User: The target is a Nudix hydrolase domain-containing protein from Corallincola.

Target sequence: MKYTKQPKDSRSPLVDVQFGVVPFVFDRNELKVVLITSRSNKKKWLFPKGHDEPHLSHKEVARTEAYEEAGLLGIVGAKRHAKSFSRLTGGRQRQLQFYPMEVTMLLRSWPEQAQRQRCIVSIPKALQLVQCRHLKQILLRMVNQLHTQEQAS

Starting nanobody, numbered sequentially along the chain: QVQLQESGGGVVGPGGSLRLACAFSGRPISTYVMAWFRQTPGEERDFVAAISRTGIFTSYGDFVEGRFTITRDNAKNTVNLQMNFLKPEDTADYYCAAIRSVNYDRGFDYWGQGTQVTVSS

In silico complex, binder last:
Amino acid sequence: MKYTKQPKDSRSPLVDVQFGVVPFVFDRNELKVVLITSRSNKKKWLFPKGHDEPHLSHKEVARTEAYEEAGLLGIVGAKRHAKSFSRLTGGRQRQLQFYPMEVTMLLRSWPEQAQRQRCIVSIPKALQLVQCRHLKQILLRMVNQLHTQEQAS
Amino acid sequence: QVQLQESGGGVVGPGGSLRLACAFSGRPISTYVMAWFRQTPGEERDFVAAISRTGIFTSYGDFVEGRFTITRDNAKNTVNLQMNFLKPEDTADYYCAAIRSVNYDRGFDYWGQGTQVTVSS
């Protein structure tokens, strides 16, 4: 008598993977970042992100979410991103992957404008607004990576 | 005042290479995001390539398929587009563009006059 039922396919817990951008704005040499609110919690500030799509690269998912969720256009970096991992209730593993983005244009009208607020803030203010420690870690890692890459130019 | 002037366009055969240059004047190029666009008559401008003010981030239009490379030289106040393996569909006027400050809905603020690239058999 067999005692196990395995999930179909992988034989492991599902992994919840999302791809997004940390959207930077340079304002007279001050580095700022764009935040948006969660659709489900208007007090929760975060970065644009979404799940994988079968016909898009991970970078294209991130660029698309920046447009759809935050009304942002700009340059999405290819080589540098920050990752974070956490465990969801029920044993699923959550993975967040972010690309840096230099924002060049803010749209006044965008797909999720009615569902989300958007703000541009300094890095210290962003660390106050973003309460999730994983997102804070992603932001800090990304800022550090930008400093390192400035030396390579 | 900011001015952009493209150069390096011309006629080449399929598979050929061209190097476009954009001379930037009036202010230091280092505080600008720089880009290349192209346009054929009767169509909207197509995005070709962009490079962040530090040079760290670059982005390309899908049709580039790894054939073009954007670079900047802040000391010389120039941006270049190396175009390799050119195809007839790359025939267009190529424009250099610049933006200093993020804006709402407007896009790039400064544009050059363009340089013609013709790829013909």
């Amino acid at each position: 008598m067999k005692y196990t039922k395995q999930p179909k396919d992988s034989r492991s817990p599902l992994v919840d993977v999302q791809f997004g951008v940390v959207p930077f704005v340079f304002d007279r040499n001050e580095l700022k970042v764009v935040l948006i609110t969660s659709r489900s919690n208007k007090k929760k500030w975060l970065f644009p992100k979404g799940h994988d799509e079968p016909h898009l690269s991970h970078k294209e998912v991130a660029r698309t979410e920046a447009y759809e969720e935050a009304g942002l256009l700009g340059i999405v970096g290819a080589k540098r991103h920050a990752k974070s991992f956490s465990r969801l209730t029920g044993g699923r593993q959550r993975q967040l992957q972010f690309y840096p983005m230099e924002v060049t244009m803010l749209l006044r009208s965008w797909p999720e404008q009615a569902q989300r607020q958007r703000c541009i803030v300094s890095i210290p203010k962003a660390l106050q607004l973003v309460q999730c420690r994983h997102l804070k870690q992603i932001l800090l890692r990304m800022v550090n990576q930008l400093h390192t890459q400035e030396q390579a130019s | 005042q900011v001015q952009l002037q493209e150069s390096g366009g011309g006629v080449v055969g399929p598979g050929g290479s061209l190097r476009l240059a954009c001379a930037f004047s009036g202010r230091p190029i280092s505080t600008y995001v720089m880009a290349w666009f192209r346009q054929t008559p009767g169509e909207e401008r197509d995005f070709v390539a962009a490079i962040s003010r530090t040079g760290i981030f670059t982005s390309y239009g899908d049709f580039v398929e790894g054939r073009f490379t954007i670079t900047r030289d802040n000391a010389k106040n120039t941006v270049n587009l190396q175009m390799n393996f050119l195809k007839p569909e790359d025939t267009a006027d190529y424009y250099c563009a610049a933006i200093r400050s993020v804006n709402y809905d407007r896009g790039f603020d400064y544009w050059g006059q363009g340089t013609q690239v013709t790829v013909s058999s």

Expert: All structures and binding effects here are computed predictions, not laboratory measurements.

User: How should the Y104S variant rank against the starting design, our baseline, in binding the target?

Expert: Far below it, by prediction. The binder's Y104, in CDR3, lies against target L106 and R108 and hydrogen-bonds to R108 through a backbone atom. With serine, no reliable complex is predicted, probably because so small a side chain cannot cover that surface. The baseline stays.

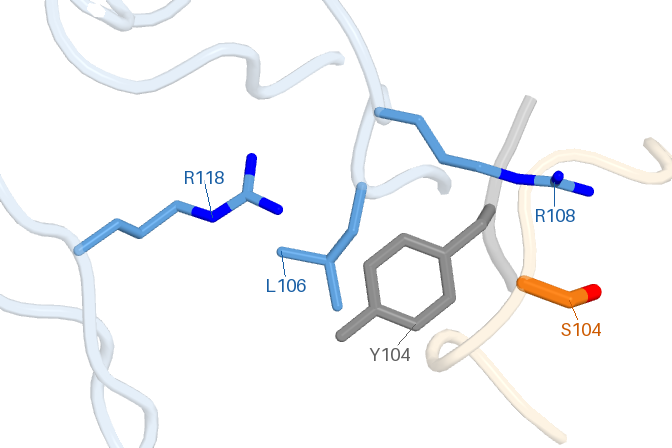
Y104S near target L106, R108 and R118, with the old side chain gray, the new one orange and target residues blue. Each close-up shows one of several predicted models, with close polar atoms joined by dashes; a bond that most other predictions lack is treated as absent in the text.

User: Does the V102P variant bind less or more avidly than the baseline?

Expert: More avidly, the predictions say, and it becomes the baseline. The binder's V102, in CDR3, touches target V25 and the strand from V103 to L106. Proline keeps V25, V103 and T104 but gives up M105 and L106, so added contact does not explain the gain. Its ring restricts the backbone, which may hold CDR3 ready for the neighboring N103 and D105 to form backbone hydrogen bonds with that strand.

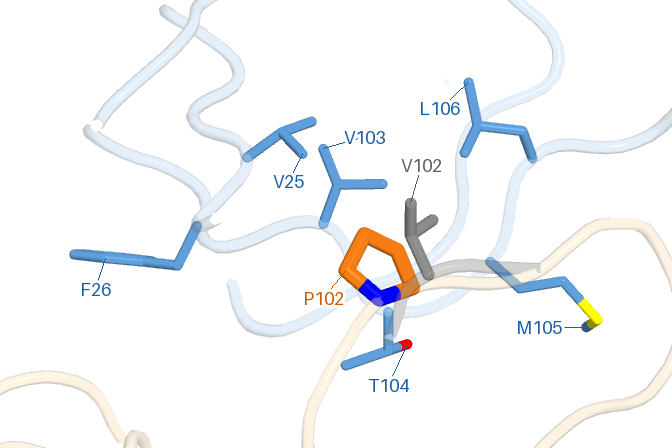
V102P beside target V25, F26 and V103 through L106.

User: Is the R53K variant a stronger or weaker binder than the baseline?

Expert: Weaker, as modelled, so the replacement is dropped. The binder's R53, in CDR2, rests on target F26 and forms a salt bridge with target E102. Lysine keeps the charge but only hydrogen-bonds to the F26 backbone. Arginine's longer reach and flat tip seem to let it serve both partners.

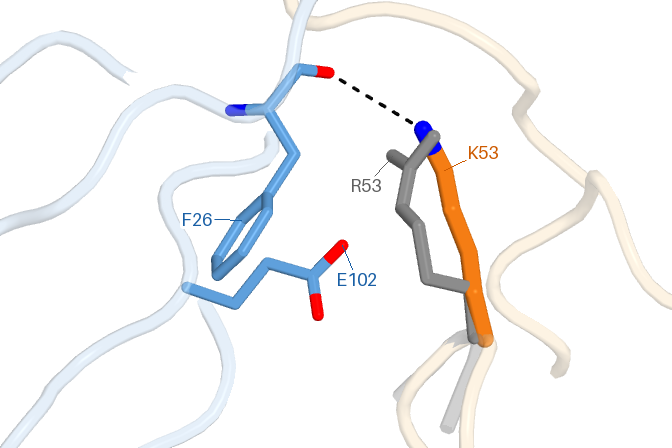
R53K with target F26 and E102.

User: In terms of binding, is F57L an improvement or a regression?

Expert: Neither; it is predicted to perform on par, and the baseline keeps F57. This CDR2 residue covers target I75, G77, P100, E102 and L146. Leucine holds the first three and trades the others for M101. This largely nonpolar patch apparently accepts a hydrophobic side chain without a ring.

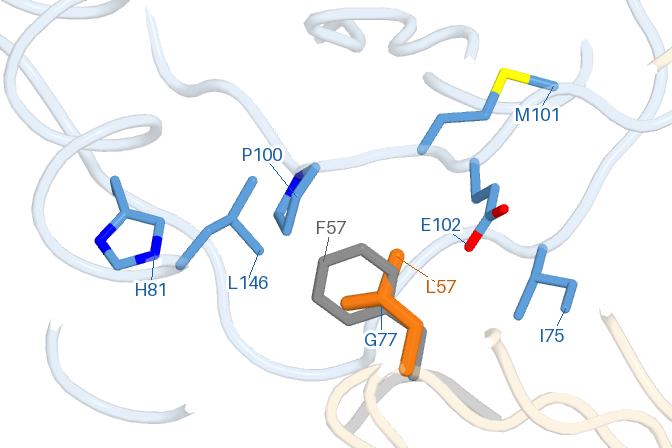
F57L among target I75, G77, P100, M101, E102 and L146.

User: Where does F57L combined with P102V rank against the baseline?

Expert: Below it in predicted binding, so neither is kept. The binder's L57 again leaves target L146 and gains M101, while its restored V102 regains target M105 and L106. Since F57L alone is about neutral, losing proline is the likely cause, even though valine touches more of the target.

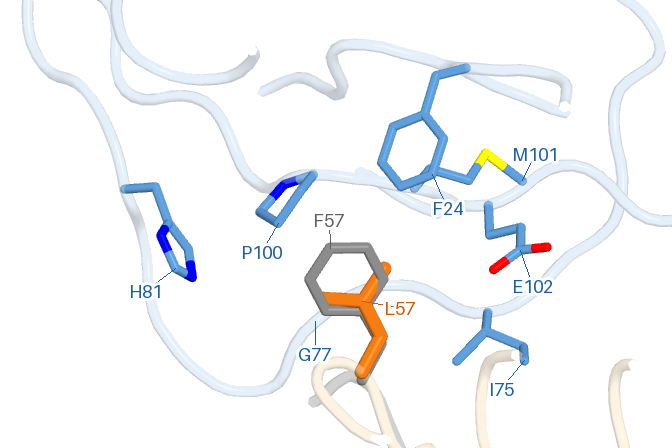
F57L near target I75, G77, P100, M101 and E102.

User: Does S59F with P102Q bind less or more avidly?

Expert: It is predicted to bind far less avidly, and the baseline stands. The binder's S59, in CDR2, sits against target I75, and its P102 against target V25, V103 and T104. The variant has no dependable docked arrangement. Phenylalanine may crowd the interface, or glutamine may loosen CDR3; the trial cannot separate them.

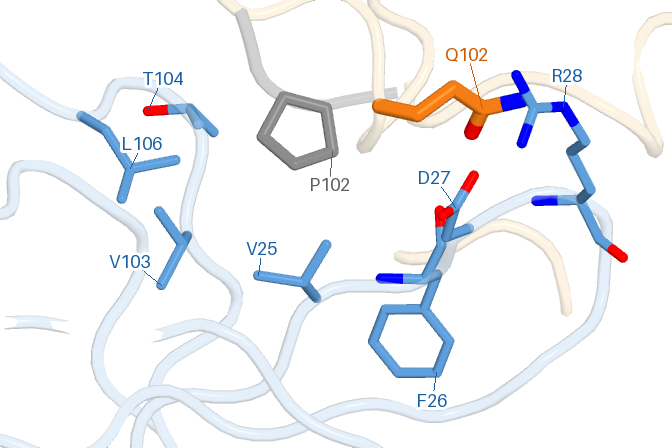
P102Q near target V25, F26, V103 and T104.

User: Is the variant with R53G and P102E a stronger or weaker binder?

Expert: Much weaker by prediction, with no convincing complex, so both are discarded. Glycine removes the binder side chain that engages target F26 and E102. Glutamate puts a charge where proline meets the nonpolar target residues V25 and V103. Either could be costly.

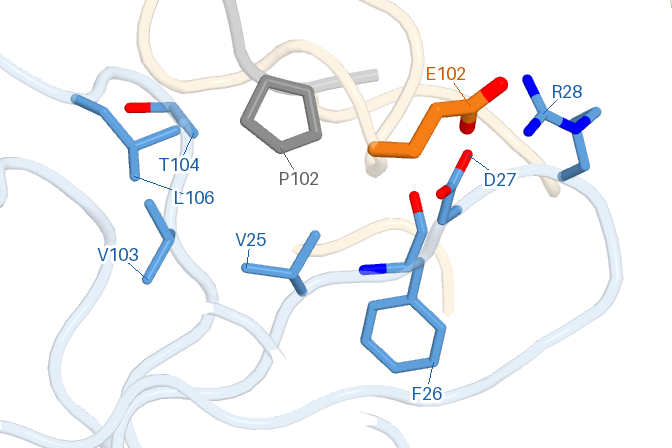
P102E laid onto the baseline's pose, near target V25, V103 and T104.

User: Is S52H an improvement or a regression?

Expert: A large predicted regression, leaving the baseline unchanged. The binder's S52, in CDR2, only grazes target I75 and E102, yet with histidine the binding mode becomes uncertain. A lightly contacting residue need not have spare room, and a ring here could disturb the neighboring R53.

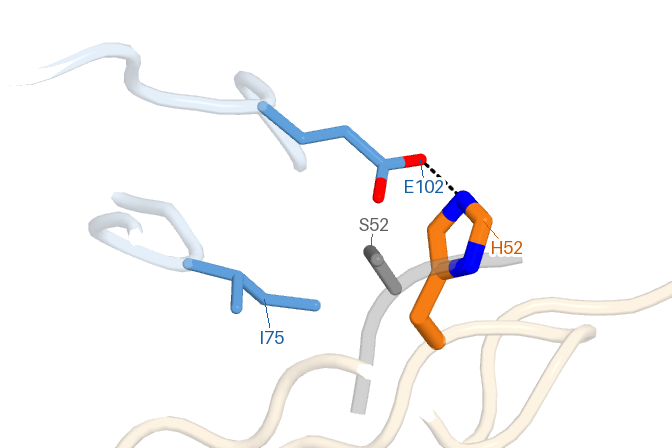
S52H beside target I75 and E102.

User: How should V33T with P102L be ranked?

Expert: Far below the baseline in the predictions, so neither carries forward. The binder's V33, in CDR1, contacts target I75, E102 and T104, and threonine swaps one of its methyls for a hydroxyl. Leucine replaces the rigid proline beside target V25 with something larger and more flexible. No trustworthy complex emerges, and neither replacement can be singled out.

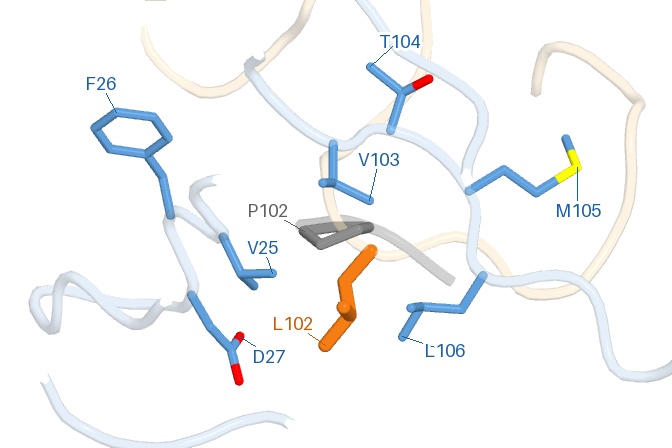
P102L near target V25 and V103 through L106.

User: Does the S101D variant bind less or more avidly?

Expert: Far less avidly, as computed, and serine stays. The binder's S101, in CDR3, just brushes target F26 and R28. Aspartate might seem a partner for R28, but the variant cannot be placed on the target with confidence. The contacts do not explain this; perhaps a charge beside F26 is poorly accommodated.

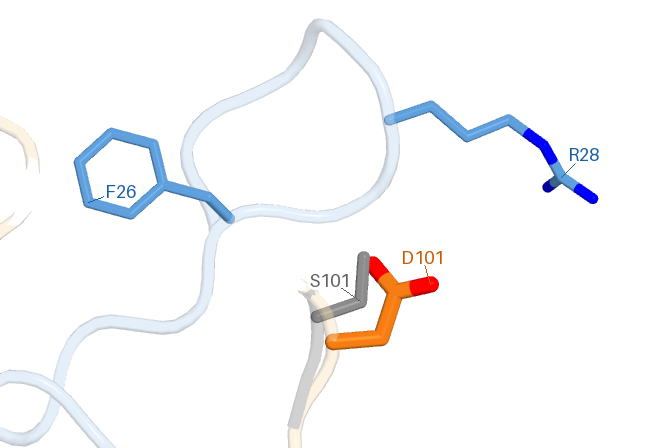
S101D with target F26 and R28.

User: Is the variant with I56L and F57W stronger or weaker?

Expert: Stronger, by prediction, and both CDR2 replacements join P102 in the baseline. The binder's L56 meets target Q149, on a helix, just as isoleucine does. W57 keeps target G77, P100, E102 and L146, releases I75 and adds M101. The broad indole ring may cover this patch better, though the gain belongs to the pair, since neither appears alone.

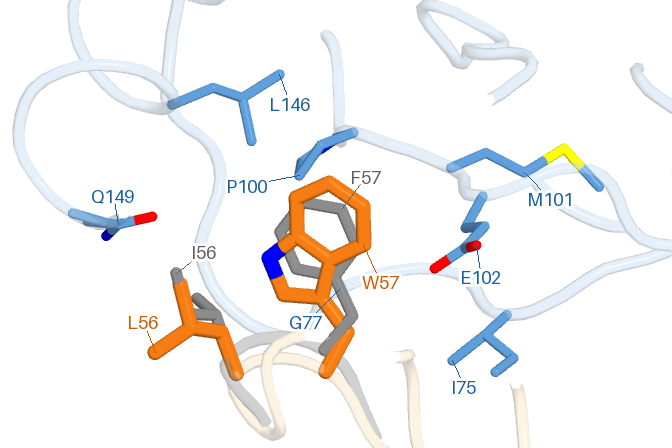
I56L and F57W with target I75, G77, P100, M101, E102, L146 and Q149.

User: Is R53Q with L56F an improvement or a regression?

Expert: A steep regression in predicted binding, so the baseline holds. The binder's R53 now touches target F26 and E102, making both a salt bridge and a backbone hydrogen bond with the latter. Neutral glutamine cannot form that bridge, and phenylalanine adds bulk beside target Q149. No reliable complex results. Losing arginine fits the R53K outcome, but L56F may contribute too.

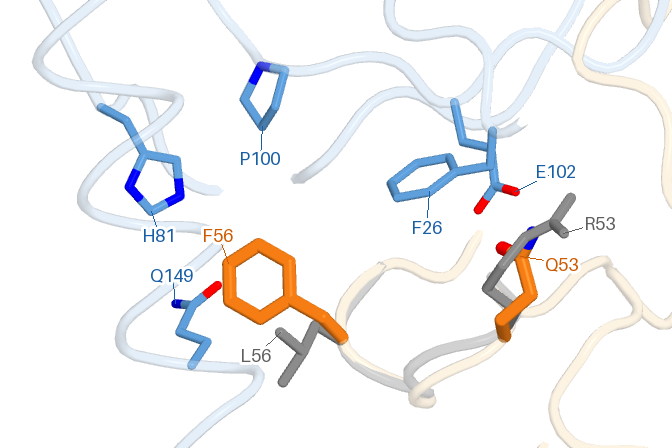
R53Q and L56F laid onto the baseline's pose, near target F26, E102 and Q149.

User: Where does S59Y with I99Q rank?

Expert: Below the baseline, as predicted, and neither is adopted. The binder's S59 now hydrogen-bonds to target R63, whereas tyrosine merely leans on it. In CDR3, Q99 keeps isoleucine's contact with target T104 and adds a hydrogen bond to its backbone. The binder's framework D62 also no longer lies near the like-charged target E60. These apparent gains may be outweighed by the lost R63 bond or by making position 99 polar.

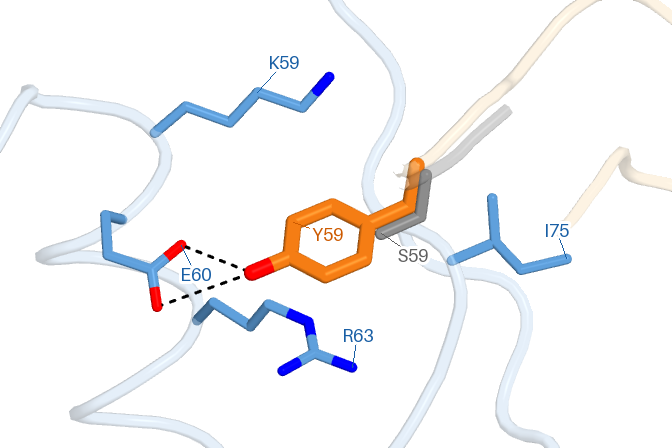
S59Y near target K59, E60, R63 and I75.

User: Does T58I with P102S bind less or more avidly?

Expert: Much less avidly, the predictions suggest, so the baseline remains. The binder's T58, in CDR2, only skims target K59, I75 and V76, while its P102 nestles against target V25, V103, T104 and now L106. The variant's docking is uncertain. Serine plausibly sacrifices rigidity and nonpolar contact, although T58I could share the blame.

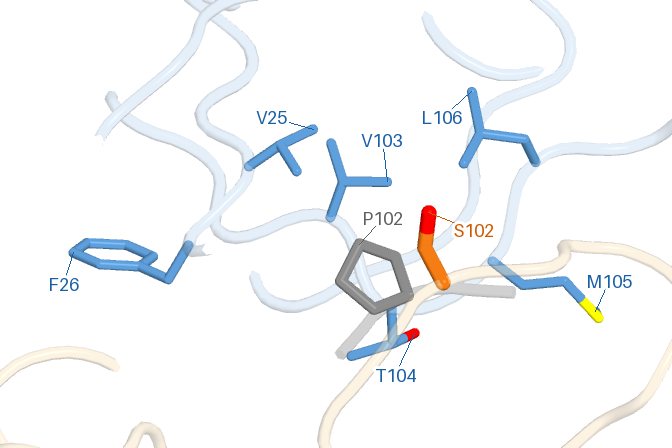
P102S laid onto the baseline's pose, near target V25 and V103 through L106.

User: Is the Y104E variant a stronger or weaker binder?

Expert: Far weaker, as modelled, and tyrosine stays. Glutamate forms a salt bridge with target R108 but loses tyrosine's contact with target L106 and the backbone hydrogen bond to R108. The binder's neighboring D105 also loses its backbone bond to target L106 and its contact with L107. Together with Y104S, this suggests that the aromatic ring seats this end of CDR3 in a way a charge pair cannot.

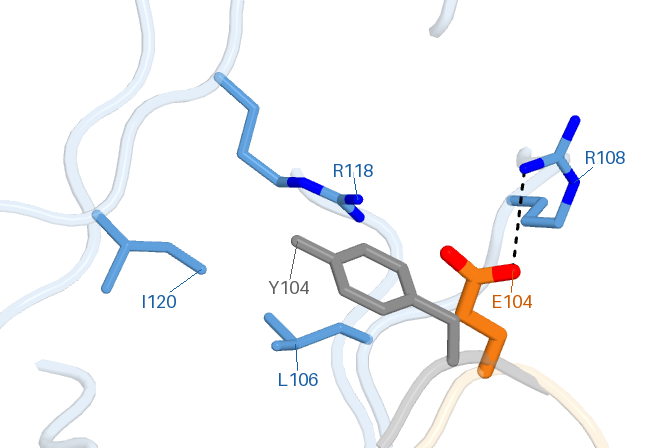
Y104E with target L106, R108, R118 and I120.

User: Which design is best overall?

Expert: The one carrying I56L, F57W and V102P. It is predicted to bind far better than the starting design, with a confidently modelled interface.

Its sequence: QVQLQESGGGVVGPGGSLRLACAFSGRPISTYVMAWFRQTPGEERDFVAAISRTGLWTSYGDFVEGRFTITRDNAKNTVNLQMNFLKPEDTADYYCAAIRSPNYDRGFDYWGQGTQVTVSS

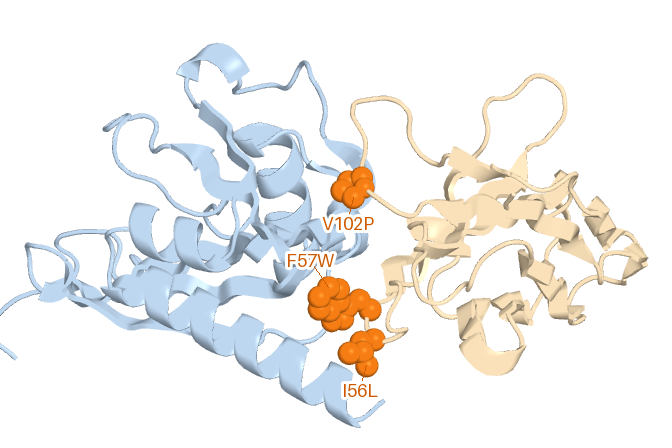
The whole final complex, target pale blue and binder pale orange, with side chains that differ from the start as orange spheres.

User: What does this target want from a binder?

Expert: The predictions favor a CDR3 that pairs with the target's backbone at T104 and L106 through binder N103 and D105, with D105 also forming a salt bridge to target R108. On either side, they favor rigid proline at binder position 102 and aromatic tyrosine at 104.

In CDR2, they favor arginine at 53, spanning target F26 and E102, and a large hydrophobic residue at 57 over target G77, P100 and L146. Tryptophan there, paired with leucine at 56, does best.

They disfavor lysine at binder position 53, serine or glutamate at 104, and histidine or aspartate in place of the lightly contacting S52 and S101, respectively. Every variant that gives up P102 also fares worse. Keeping binder V33, T58, S59 and I99 is the cautious choice, though each is changed only alongside another replacement.